# Mutating a nanobody against a beta-lactamase hydrolase-like protein

The target is a beta-lactamase hydrolase-like protein from Alphaproteobacteria, possibly a single domain of it.

Target sequence: MQDIKHITPDFAVSPQIAPVQLAELKAAGFTTVICNRPDHEDAGQPSFAEIKAAAQASGLEALHIPVTPGQTTKYDVVAFDTAVTTAQGKVLAYCRTGARAQSLFAAIRG

Starting nanobody, numbered sequentially along the chain: QVQLVESGGGLVQAEGSLRLSCLVSGDISNALVMGWYRQAPGKQREFVARIFWNGDISYADSVRGRFTISKDNSKKTLYLQMGSLQPEDTAVYYCRLLSRRTYWGQGTQVTVSS

The predicted pose of the binder on its target:
Amino acid sequence: MQDIKHITPDFAVSPQIAPVQLAELKAAGFTTVICNRPDHEDAGQPSFAEIKAAAQASGLEALHIPVTPGQTTKYDVVAFDTAVTTAQGKVLAYCRTGARAQSLFAAIRG
Amino acid sequence: QVQLVESGGGLVQAEGSLRLSCLVSGDISNALVMGWYRQAPGKQREFVARIFWNGDISYADSVRGRFTISKDNSKKTLYLQMGSLQPEDTAVYYCRLLSRRTYWGQGTQVTVSS
């Protein structure tokens, strides 16, 4: 399985996920996946389009809020805040390692 | 740095109205989002209404058309006008300010009796 880090009952972070994992995430109770990773960051990285297609096939919402490491803007924080606070269930946010996603959540949690 | 103090909660009959106020002590010039959340006993805190930095406003579906969020920058105060109140609106209401970090108030109780 994946290295999911549960931060709250409704929010978790992880490293990069694969398209085949979306069905497992749905079965585990997630309703929304947020990708904080720009496309083409690493060789072999699944594109957000591939993740979105797999999420839709499994009945999950997928959102792209890409953040370049070390270059988080206030608008990224607002976009992330909006996505998390309007989600209708459990959210998984991922990037390369999970660190960017966790930092964004820390900024909005208070 | 920033402190938020809610007021205006209380007991009200169904179909009644209340206006909540949130006084902000500190600088709000860099506020990205100001909003209201609520938490009913035994439930998770949920979004109610917010104003974005560009003036856009959004509401949770459950309160759309009944609640109105507004602010007065000169008074550093955020408001929530609540109309057509129902028992399911009973909760502690929290004011929230998002800037480079999130600030929460202590909450004000709203109780709607049938």
């Amino acid at each position: 399985m994946q290295d999911i880090k549960h931060i709250t009952p409704d929010f978790a972070v992880s490293p990069q996920i694969a398209p085949v994992q979306l069905a497992e995430l749905k079965a585990a109770g997630f309703t929304t996946v947020i990708c904080n990773r720009p496309d083409h960051e690493d060789a072999g990285q699944p594109s957000f389009a591939e993740i979105k297609a797999a999420a839709q096939a499994s009945g999950l919402e997928a959102l792209h809020i890409p953040v370049t490491p070390g270059q988080t803007t206030k608008y990224d924080v607002v976009a992330f805040d909006t996505a998390v606070t309007t989600a209708q269930g459990k959210v998984l946010a991922y990037c390369r390692t999970g660190a960017r996603a966790q930092s964004l959540f820390a900024a909005i949690r208070g | 740095q920033v402190q938020l103090v809610e007021s205006g909660g209380g007991l009200v009959q169904a179909e009644g109205s209340l206006r909540l106020s949130c006084l902000v002590s500190g600088d709000i010039s860099n506020a990205l989002v100001m909003g209201w959340y609520r938490q009913a006993p035994g439930k998770q805190r949920e979004f109610v209404a917010r104003i974005f930095w560009n003036g856009d406003i959004s509401y949770a579906d459950s309160v759309r058309g009944r609640f109105t969020i507004s602010k007065d920058n000169s008074k550093k105060t955020l408001y929530l006008q609540m109309g057509s109140l129902q028992p399911e609106d009973t909760a502690v209401y929290y004011c929230r300010l998002l800037s480079r970090r999130t600030y929460w108030g202590q909450g004000t109780q709203v109780t709607v009796s049938s």

All structures and outcomes here are computed rather than measured, so real binding may differ.

## Val33Tyr, Arg50Lys and Arg96Lys

What happens when the binder's Val33 becomes tyrosine and two arginines become lysines?

Prediction: The mutant is a far poorer predicted binder than the starting nanobody, which remains the working design. Val33 in CDR1 normally rests on target Val78, while Arg50 in CDR2 and Arg96 in CDR3 form salt bridges with target Asp81. The mutant has no reliable pose. Lysine keeps the charge but offers less hydrogen bonding, and tyrosine may crowd the helix; these effects cannot be separated.

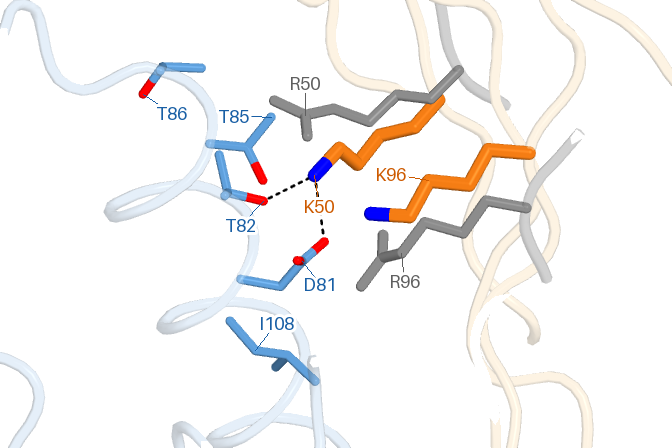
Arg50Lys and Arg96Lys near target Asp81, Thr85 and Ile108, with old side chains gray, new ones orange and target residues blue. Dashes in these pictures mark polar contacts in a single prediction; the discussion ignores those that don't recur across predictions.

## Leu32Gly and Leu98Pro

How does the binder respond to glycine in CDR1 and proline in CDR3?

Prediction: The pair is predicted to be strongly deleterious. Leu32 lies against target Lys74 and Val78, and Leu98 against target Val77 and Asp81. Glycine removes a nonpolar side chain and proline constrains the backbone, either of which could explain why no clear binding mode emerges.

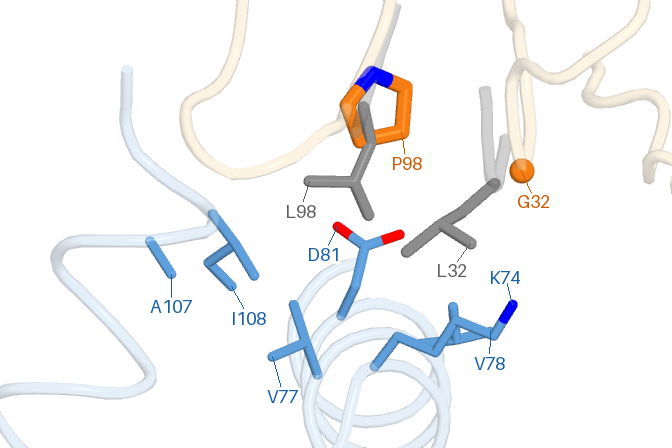
Leu98Pro and Leu32Gly, overlaid on the earlier pose, near target Lys74, Val77, Val78 and Asp81.

## Leu98Thr, Arg101Glu and Thr102Ile

What do these three CDR3 mutations do together?

Prediction: They give a much poorer predicted binder. In the working design, Arg101 only grazes target Ala107, but Thr102 hydrogen-bonds to the backbone of target Ala107 and Ile108. Isoleucine lacks its hydroxyl, glutamate reverses a charge, and threonine offers less nonpolar surface than Leu98. The pose becomes uncertain, with no single mutation identifiable as the cause.

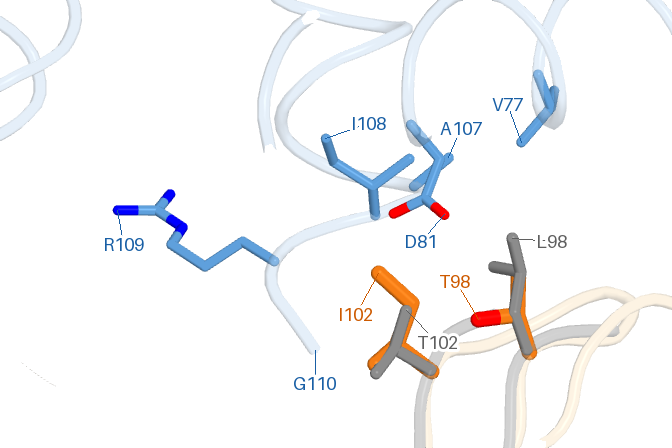
Leu98Thr and Thr102Ile, overlaid on the earlier pose, near target Val77, Asp81, Ala107 and Ile108.

## Leu32Gly, Val33Asp and Leu98Arg

What if glycine and charged residues replace three nonpolar binder side chains?

Prediction: The effect is predicted to be severely deleterious. The original residues together cover target Val77 and Val78, and without them the nanobody cannot be placed reliably. Valines offer nothing to compensate a buried charge, so this patch probably suits hydrocarbon partners.

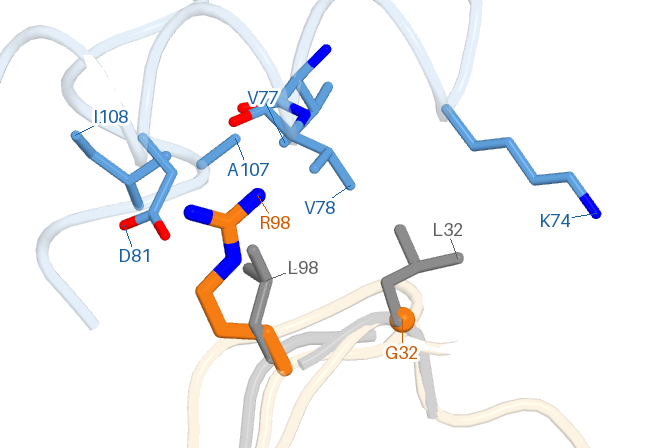
Leu98Arg and Leu32Gly, overlaid on the earlier pose, near target Lys74, Val77, Val78 and Asp81.

## Arg50Ile, Arg96Lys and Leu98Val

How does the binder fare with shorter side chains at these positions?

Prediction: This is a far poorer predicted binder, so the starting nanobody is kept. All three original residues meet target Asp81, and Arg50 also hydrogen-bonds to target Thr85. Isoleucine can make neither polar interaction, while lysine and valine have less reach than the residues they replace. Any of these differences may underlie the poorly defined pose.

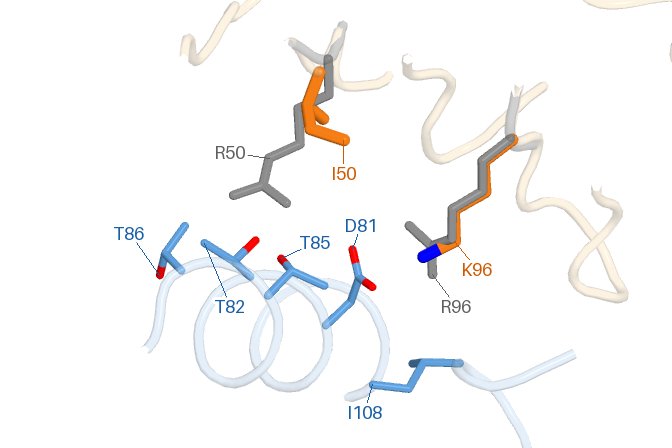
Arg50Ile and Arg96Lys, overlaid on the earlier pose, near target Asp81, Thr82, Thr85 and Ile108.

## Phe52Leu, Arg100Ile and Arg101Lys

What follows from changing one CDR2 aromatic and two CDR3 arginines?

Prediction: The combination is predicted to be beneficial and becomes the working design. Leu52 gives up the contact Phe52 makes with target Val78. Ile100 brushes target Ala107, whereas Arg100 has no lasting partner, and Lys101 keeps a similarly faint contact.

Elsewhere, binder Arg50 moves its hydrogen bond from target Thr85 to Thr82, binder Tyr37 leaves Thr85, and binder Thr102 gains a backbone-to-backbone hydrogen bond with Ala107. A subtle reseating may explain the gain, but no one mutation can take credit.

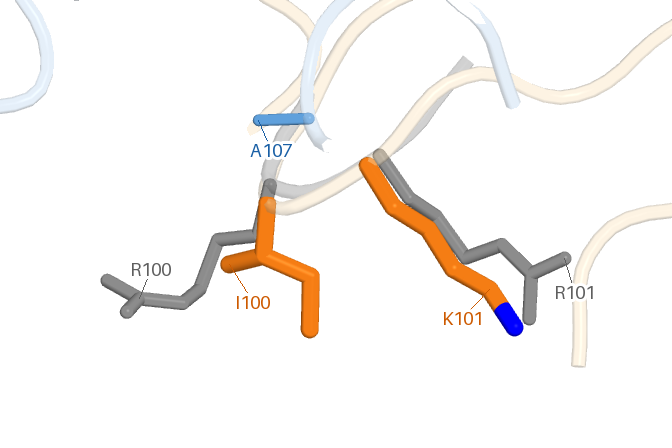
Arg100Ile and Arg101Lys beside target Ala107.

## Ser58Asn

What does exchanging one small polar residue for another do in CDR2?

Prediction: The mutant is a better predicted binder, and Asn58 is carried forward. Neither serine nor asparagine touches the target consistently, so the contacts do not explain the improvement.

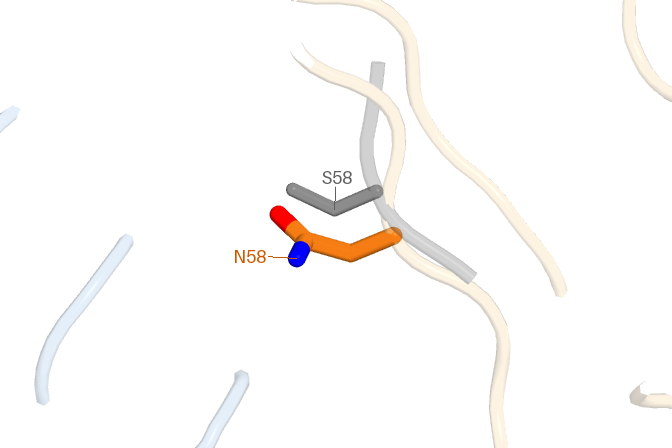
Ser58Asn, with no target residue close enough to be drawn.

## Leu32Ile, Arg50Glu and Leu98Val

What happens when two leucines become beta-branched residues and Arg50 reverses its charge?

Prediction: The set is predicted to be strongly deleterious. In the working design, Leu32 now also reaches target Tyr75, and Leu98 also reaches target Val78. The mutant has no dependable pose. Glu50 would face target Asp81 with repulsion in place of a salt bridge, though the reshaped nonpolar side chains may contribute too.

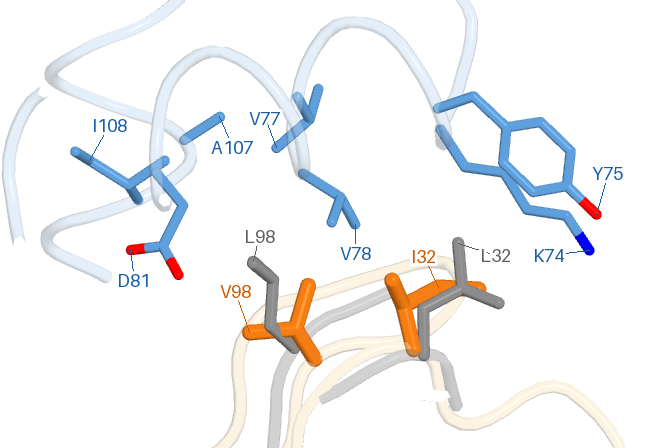
Leu32Ile and Leu98Val, overlaid on the earlier pose, near target Tyr75, Val77, Val78 and Asp81.

## Asn30Glu, Arg96Thr and Leu98Arg

What if CDR1 gains an acid while a CDR3 arginine moves from position 96 to 98?

Prediction: A much poorer predicted binder results, and it is set aside. Asn30 hydrogen-bonds to target Lys74 in the working design, so glutamate might complement that lysine. However, Thr96 cannot form a salt bridge with target Asp81, and Arg98 puts a charge where leucine covers the target's valines. The pose is too uncertain to show new contacts.

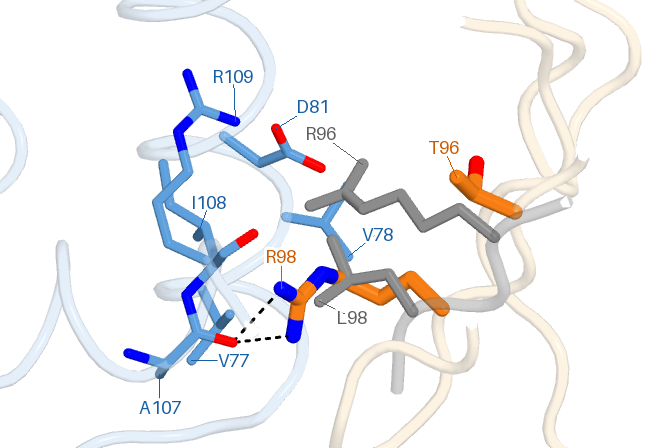
Leu98Arg and Arg96Thr near target Val77, Val78, Asp81 and Ile108.

## Ile100Val and Lys101Tyr

How do a smaller aliphatic residue and an aromatic neighbor affect CDR3?

Prediction: They are predicted to be deleterious. Ile100 sits against target Thr73 and Lys74 in the working design, and Lys101 skims target Ala107; neither replacement holds a contact. Binder Tyr37 gains a hydrogen bond to target Thr85, but in CDR1, Asn30, Leu32 and Val33 lose target Lys74, Tyr75 and Val78, respectively. The mutations appear to loosen a neighboring loop's fit as well as their own.

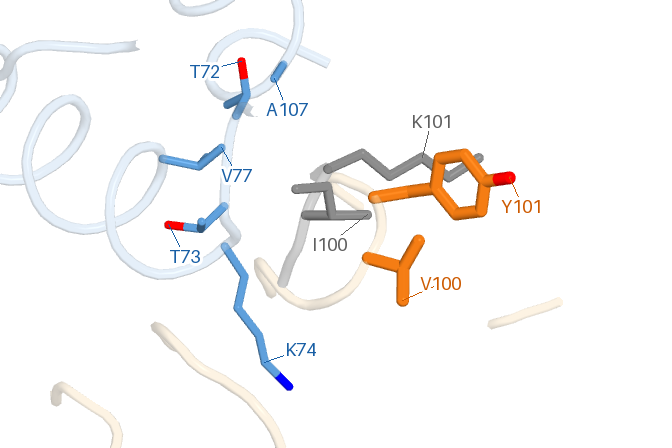
Ile100Val and Lys101Tyr near target Thr73, Lys74 and Ala107.

## Leu32Gln, Ser99Pro and Lys101Leu

What comes of a polar residue in CDR1 alongside proline and leucine in CDR3?

Prediction: The mutant is a far poorer predicted binder. Ser99 only lightly touches target Lys74 and Val77, and Lys101 is similarly peripheral, whereas Leu32 nestles against target Lys74, Tyr75 and Val78. No convincing pose remains. Glutamine may suit that largely nonpolar surface poorly, or proline may distort CDR3.

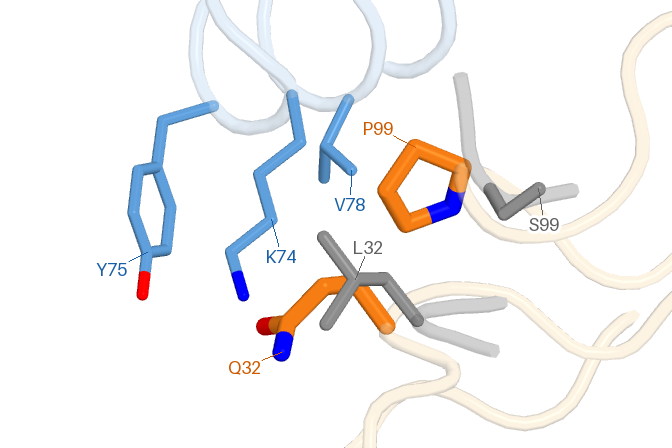
Leu32Gln and Ser99Pro near target Lys74, Tyr75 and Val78.

## Arg96Gly

What happens when the binder's Arg96 side chain is removed?

Prediction: On its own, this mutation is predicted to be strongly deleterious and is not kept. Glycine loses the salt bridge to target Asp81 and the hydrogen bond to the backbone of target Ile108. Binder Leu32 and Trp53 also part from target Tyr75, and binder Thr102 from target Gly110. In this sequence, the arginine seems to help steady the wider interface.

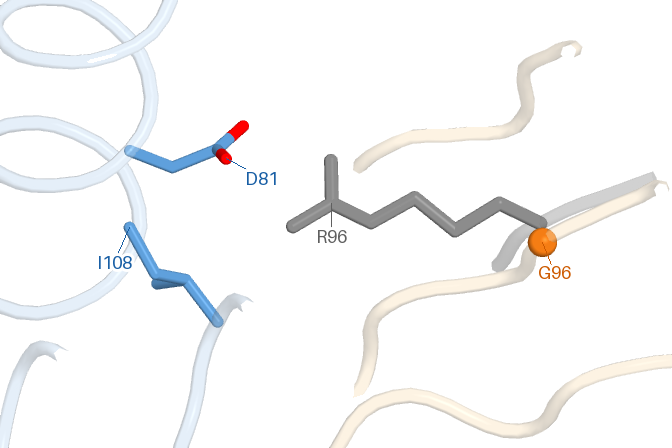
Arg96Gly near target Asp81 and Ile108.

## Asn30Tyr and Ile100Val

What is the effect of enlarging binder position 30 while trimming position 100?

Prediction: This is a poorer predicted binder. Tyr30 loses the hydrogen bond to target Lys74, and Val100 only grazes that lysine, leaving target Thr73 behind. Binder Leu32, Val33 and Thr102 also lose interactions. Both Val100 mutants suffer, suggesting that isoleucine's extra carbon helps, although valine is never tested alone.

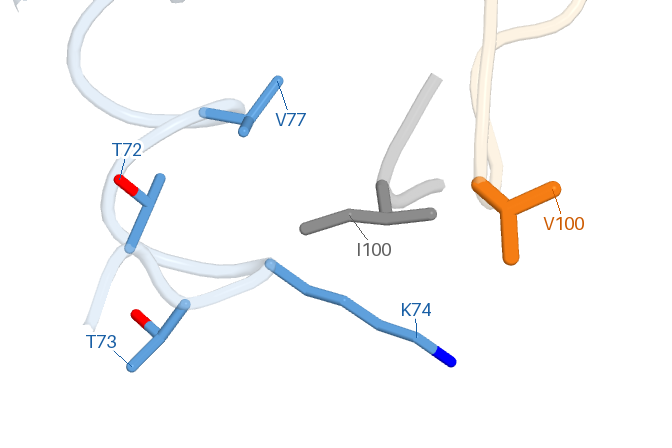
Ile100Val near target Thr73, Lys74 and Val77.

## Leu98Thr

What does threonine at binder position 98 do by itself?

Prediction: It is predicted to be severely deleterious. Leu98 spans target Val77, Val78 and Asp81, and with threonine the nanobody has no well-defined placement. A shorter, more polar side chain probably cannot cover this surface. This mutation alone could account for the decline of the earlier triple mutant containing it.

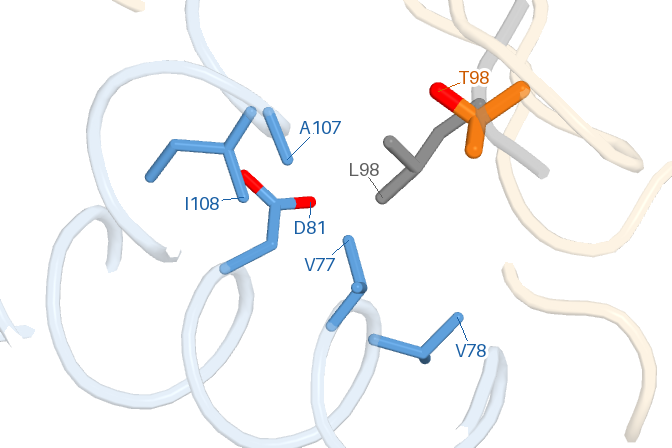
Leu98Thr near target Val77, Val78, Asp81 and Ile108.

## Ser99Asp

How does the binder respond to a negative charge at CDR3 position 99?

Prediction: The mutation is predicted to be roughly neutral, and the working design keeps Ser99. Like serine, aspartate only skims target Lys74 and Val77, forming no steady salt bridge. Binder Asn30 loses its hydrogen bond to Lys74 and binder Trp53 leaves target Tyr75, apparently at little net cost.

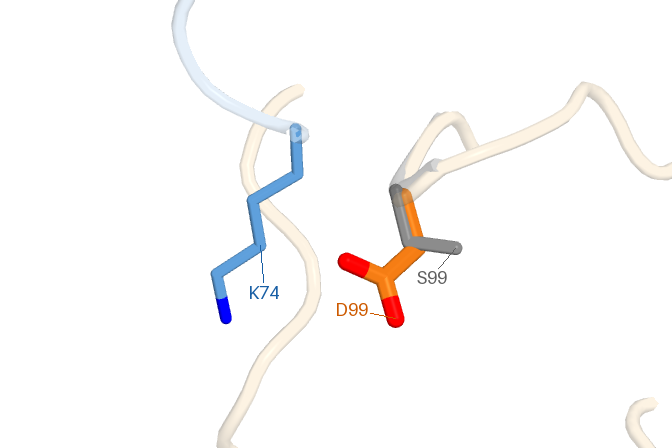
Ser99Asp beside target Lys74.

## Arg96Gly and Ser99Asp

What happens when these two CDR3 mutations are combined?

Prediction: Together they give a better predicted binder, which becomes the working design. Gly96 again has no lasting target contact, and Asp99 stays only loosely beside target Lys74 and Val77. The gains lie elsewhere: binder framework residues Tyr37 and Arg45 engage target Arg109, and binder Lys101 settles onto target Ala107. Binder Trp53 leaves target Tyr75, while binder Thr102 loses one hydrogen bond to Ala107 and its contact with target Gly110.

Neither mutation helps alone, so their effects are not additive. A less positive binder with more room at position 96 may accommodate Arg109 better, but the contacts do not establish why both mutations are needed.

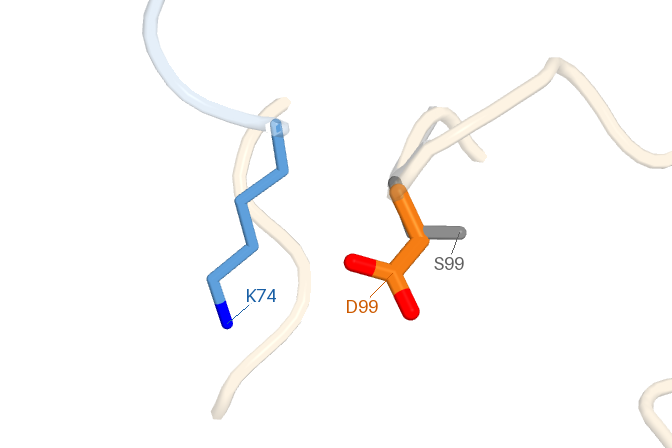
Ser99Asp beside target Lys74.

## Asn30Asp, Asp99Ser and Ile100Phe

What if the acid moves from CDR3 to CDR1 and position 100 becomes aromatic?

Prediction: The set is predicted to be about neutral and is not adopted. Asn30 has no steady partner in the current working design, whereas Asp30 forms a salt bridge with target Lys74. Phe100 keeps isoleucine's contact with Lys74 and adds target Thr73, while Ser99 stays peripheral. These gains may offset the removal of Asp99, since Gly96 with Ser99 otherwise fares poorly.

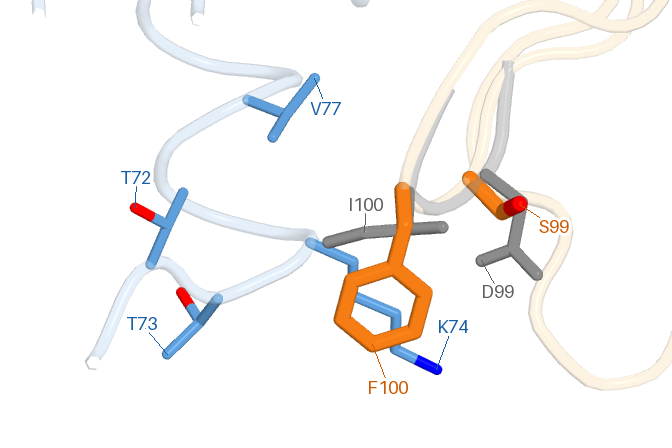
Ile100Phe and Asp99Ser near target Thr73, Lys74 and Val77.

## What this target wants from a binder

The best design overall carries Phe52Leu, Ser58Asn, Arg96Gly, Ser99Asp, Arg100Ile and Arg101Lys. It is a far better predicted binder than the starting nanobody, with a confidently modelled interface.

Final sequence: QVQLVESGGGLVQAEGSLRLSCLVSGDISNALVMGWYRQAPGKQREFVARILWNGDINYADSVRGRFTISKDNSKKTLYLQMGSLQPEDTAVYYCGLLDIKTYWGQGTQVTVSS

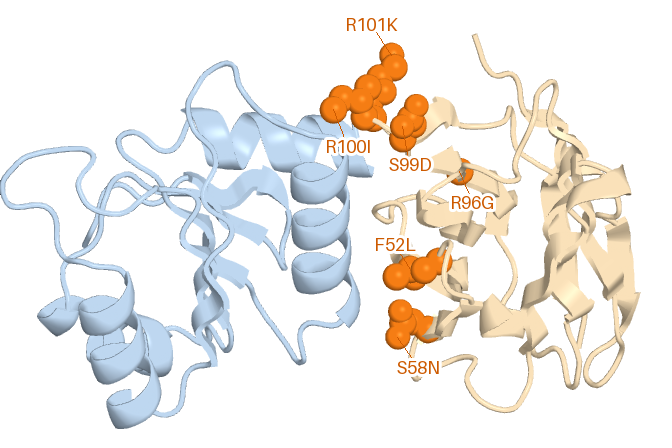
The whole final complex, with the target pale blue, the binder pale orange and side chains that differ from the start as orange spheres.

The predictions favor nonpolar cover for the target helix bearing Tyr75, Val77 and Val78, supplied by binder Leu32, Val33 and Leu98. Evidence is strongest for Leu98, the only one mutated alone. They also favor binder Arg50, which pairs with target Asp81 and hydrogen-bonds to target Thr82, although its replacements always come with other mutations.

Beside target Lys74, a sizeable hydrophobic residue such as isoleucine or phenylalanine appears to suit binder position 100. At the target's C-terminus, binder Thr102 hydrogen-bonds to the backbone of Ala107 and Ile108, while binder Tyr37, Arg45 and Trp104 gather around Arg109.

The predictions argue against shortening Leu98 or making it polar and, more tentatively, against polar residues at binder positions 32 and 33, losing Arg50, or valine at 100. They also disfavor removing Arg96 in isolation: glycine there is tolerated only in mutants that add an aspartate near target Lys74.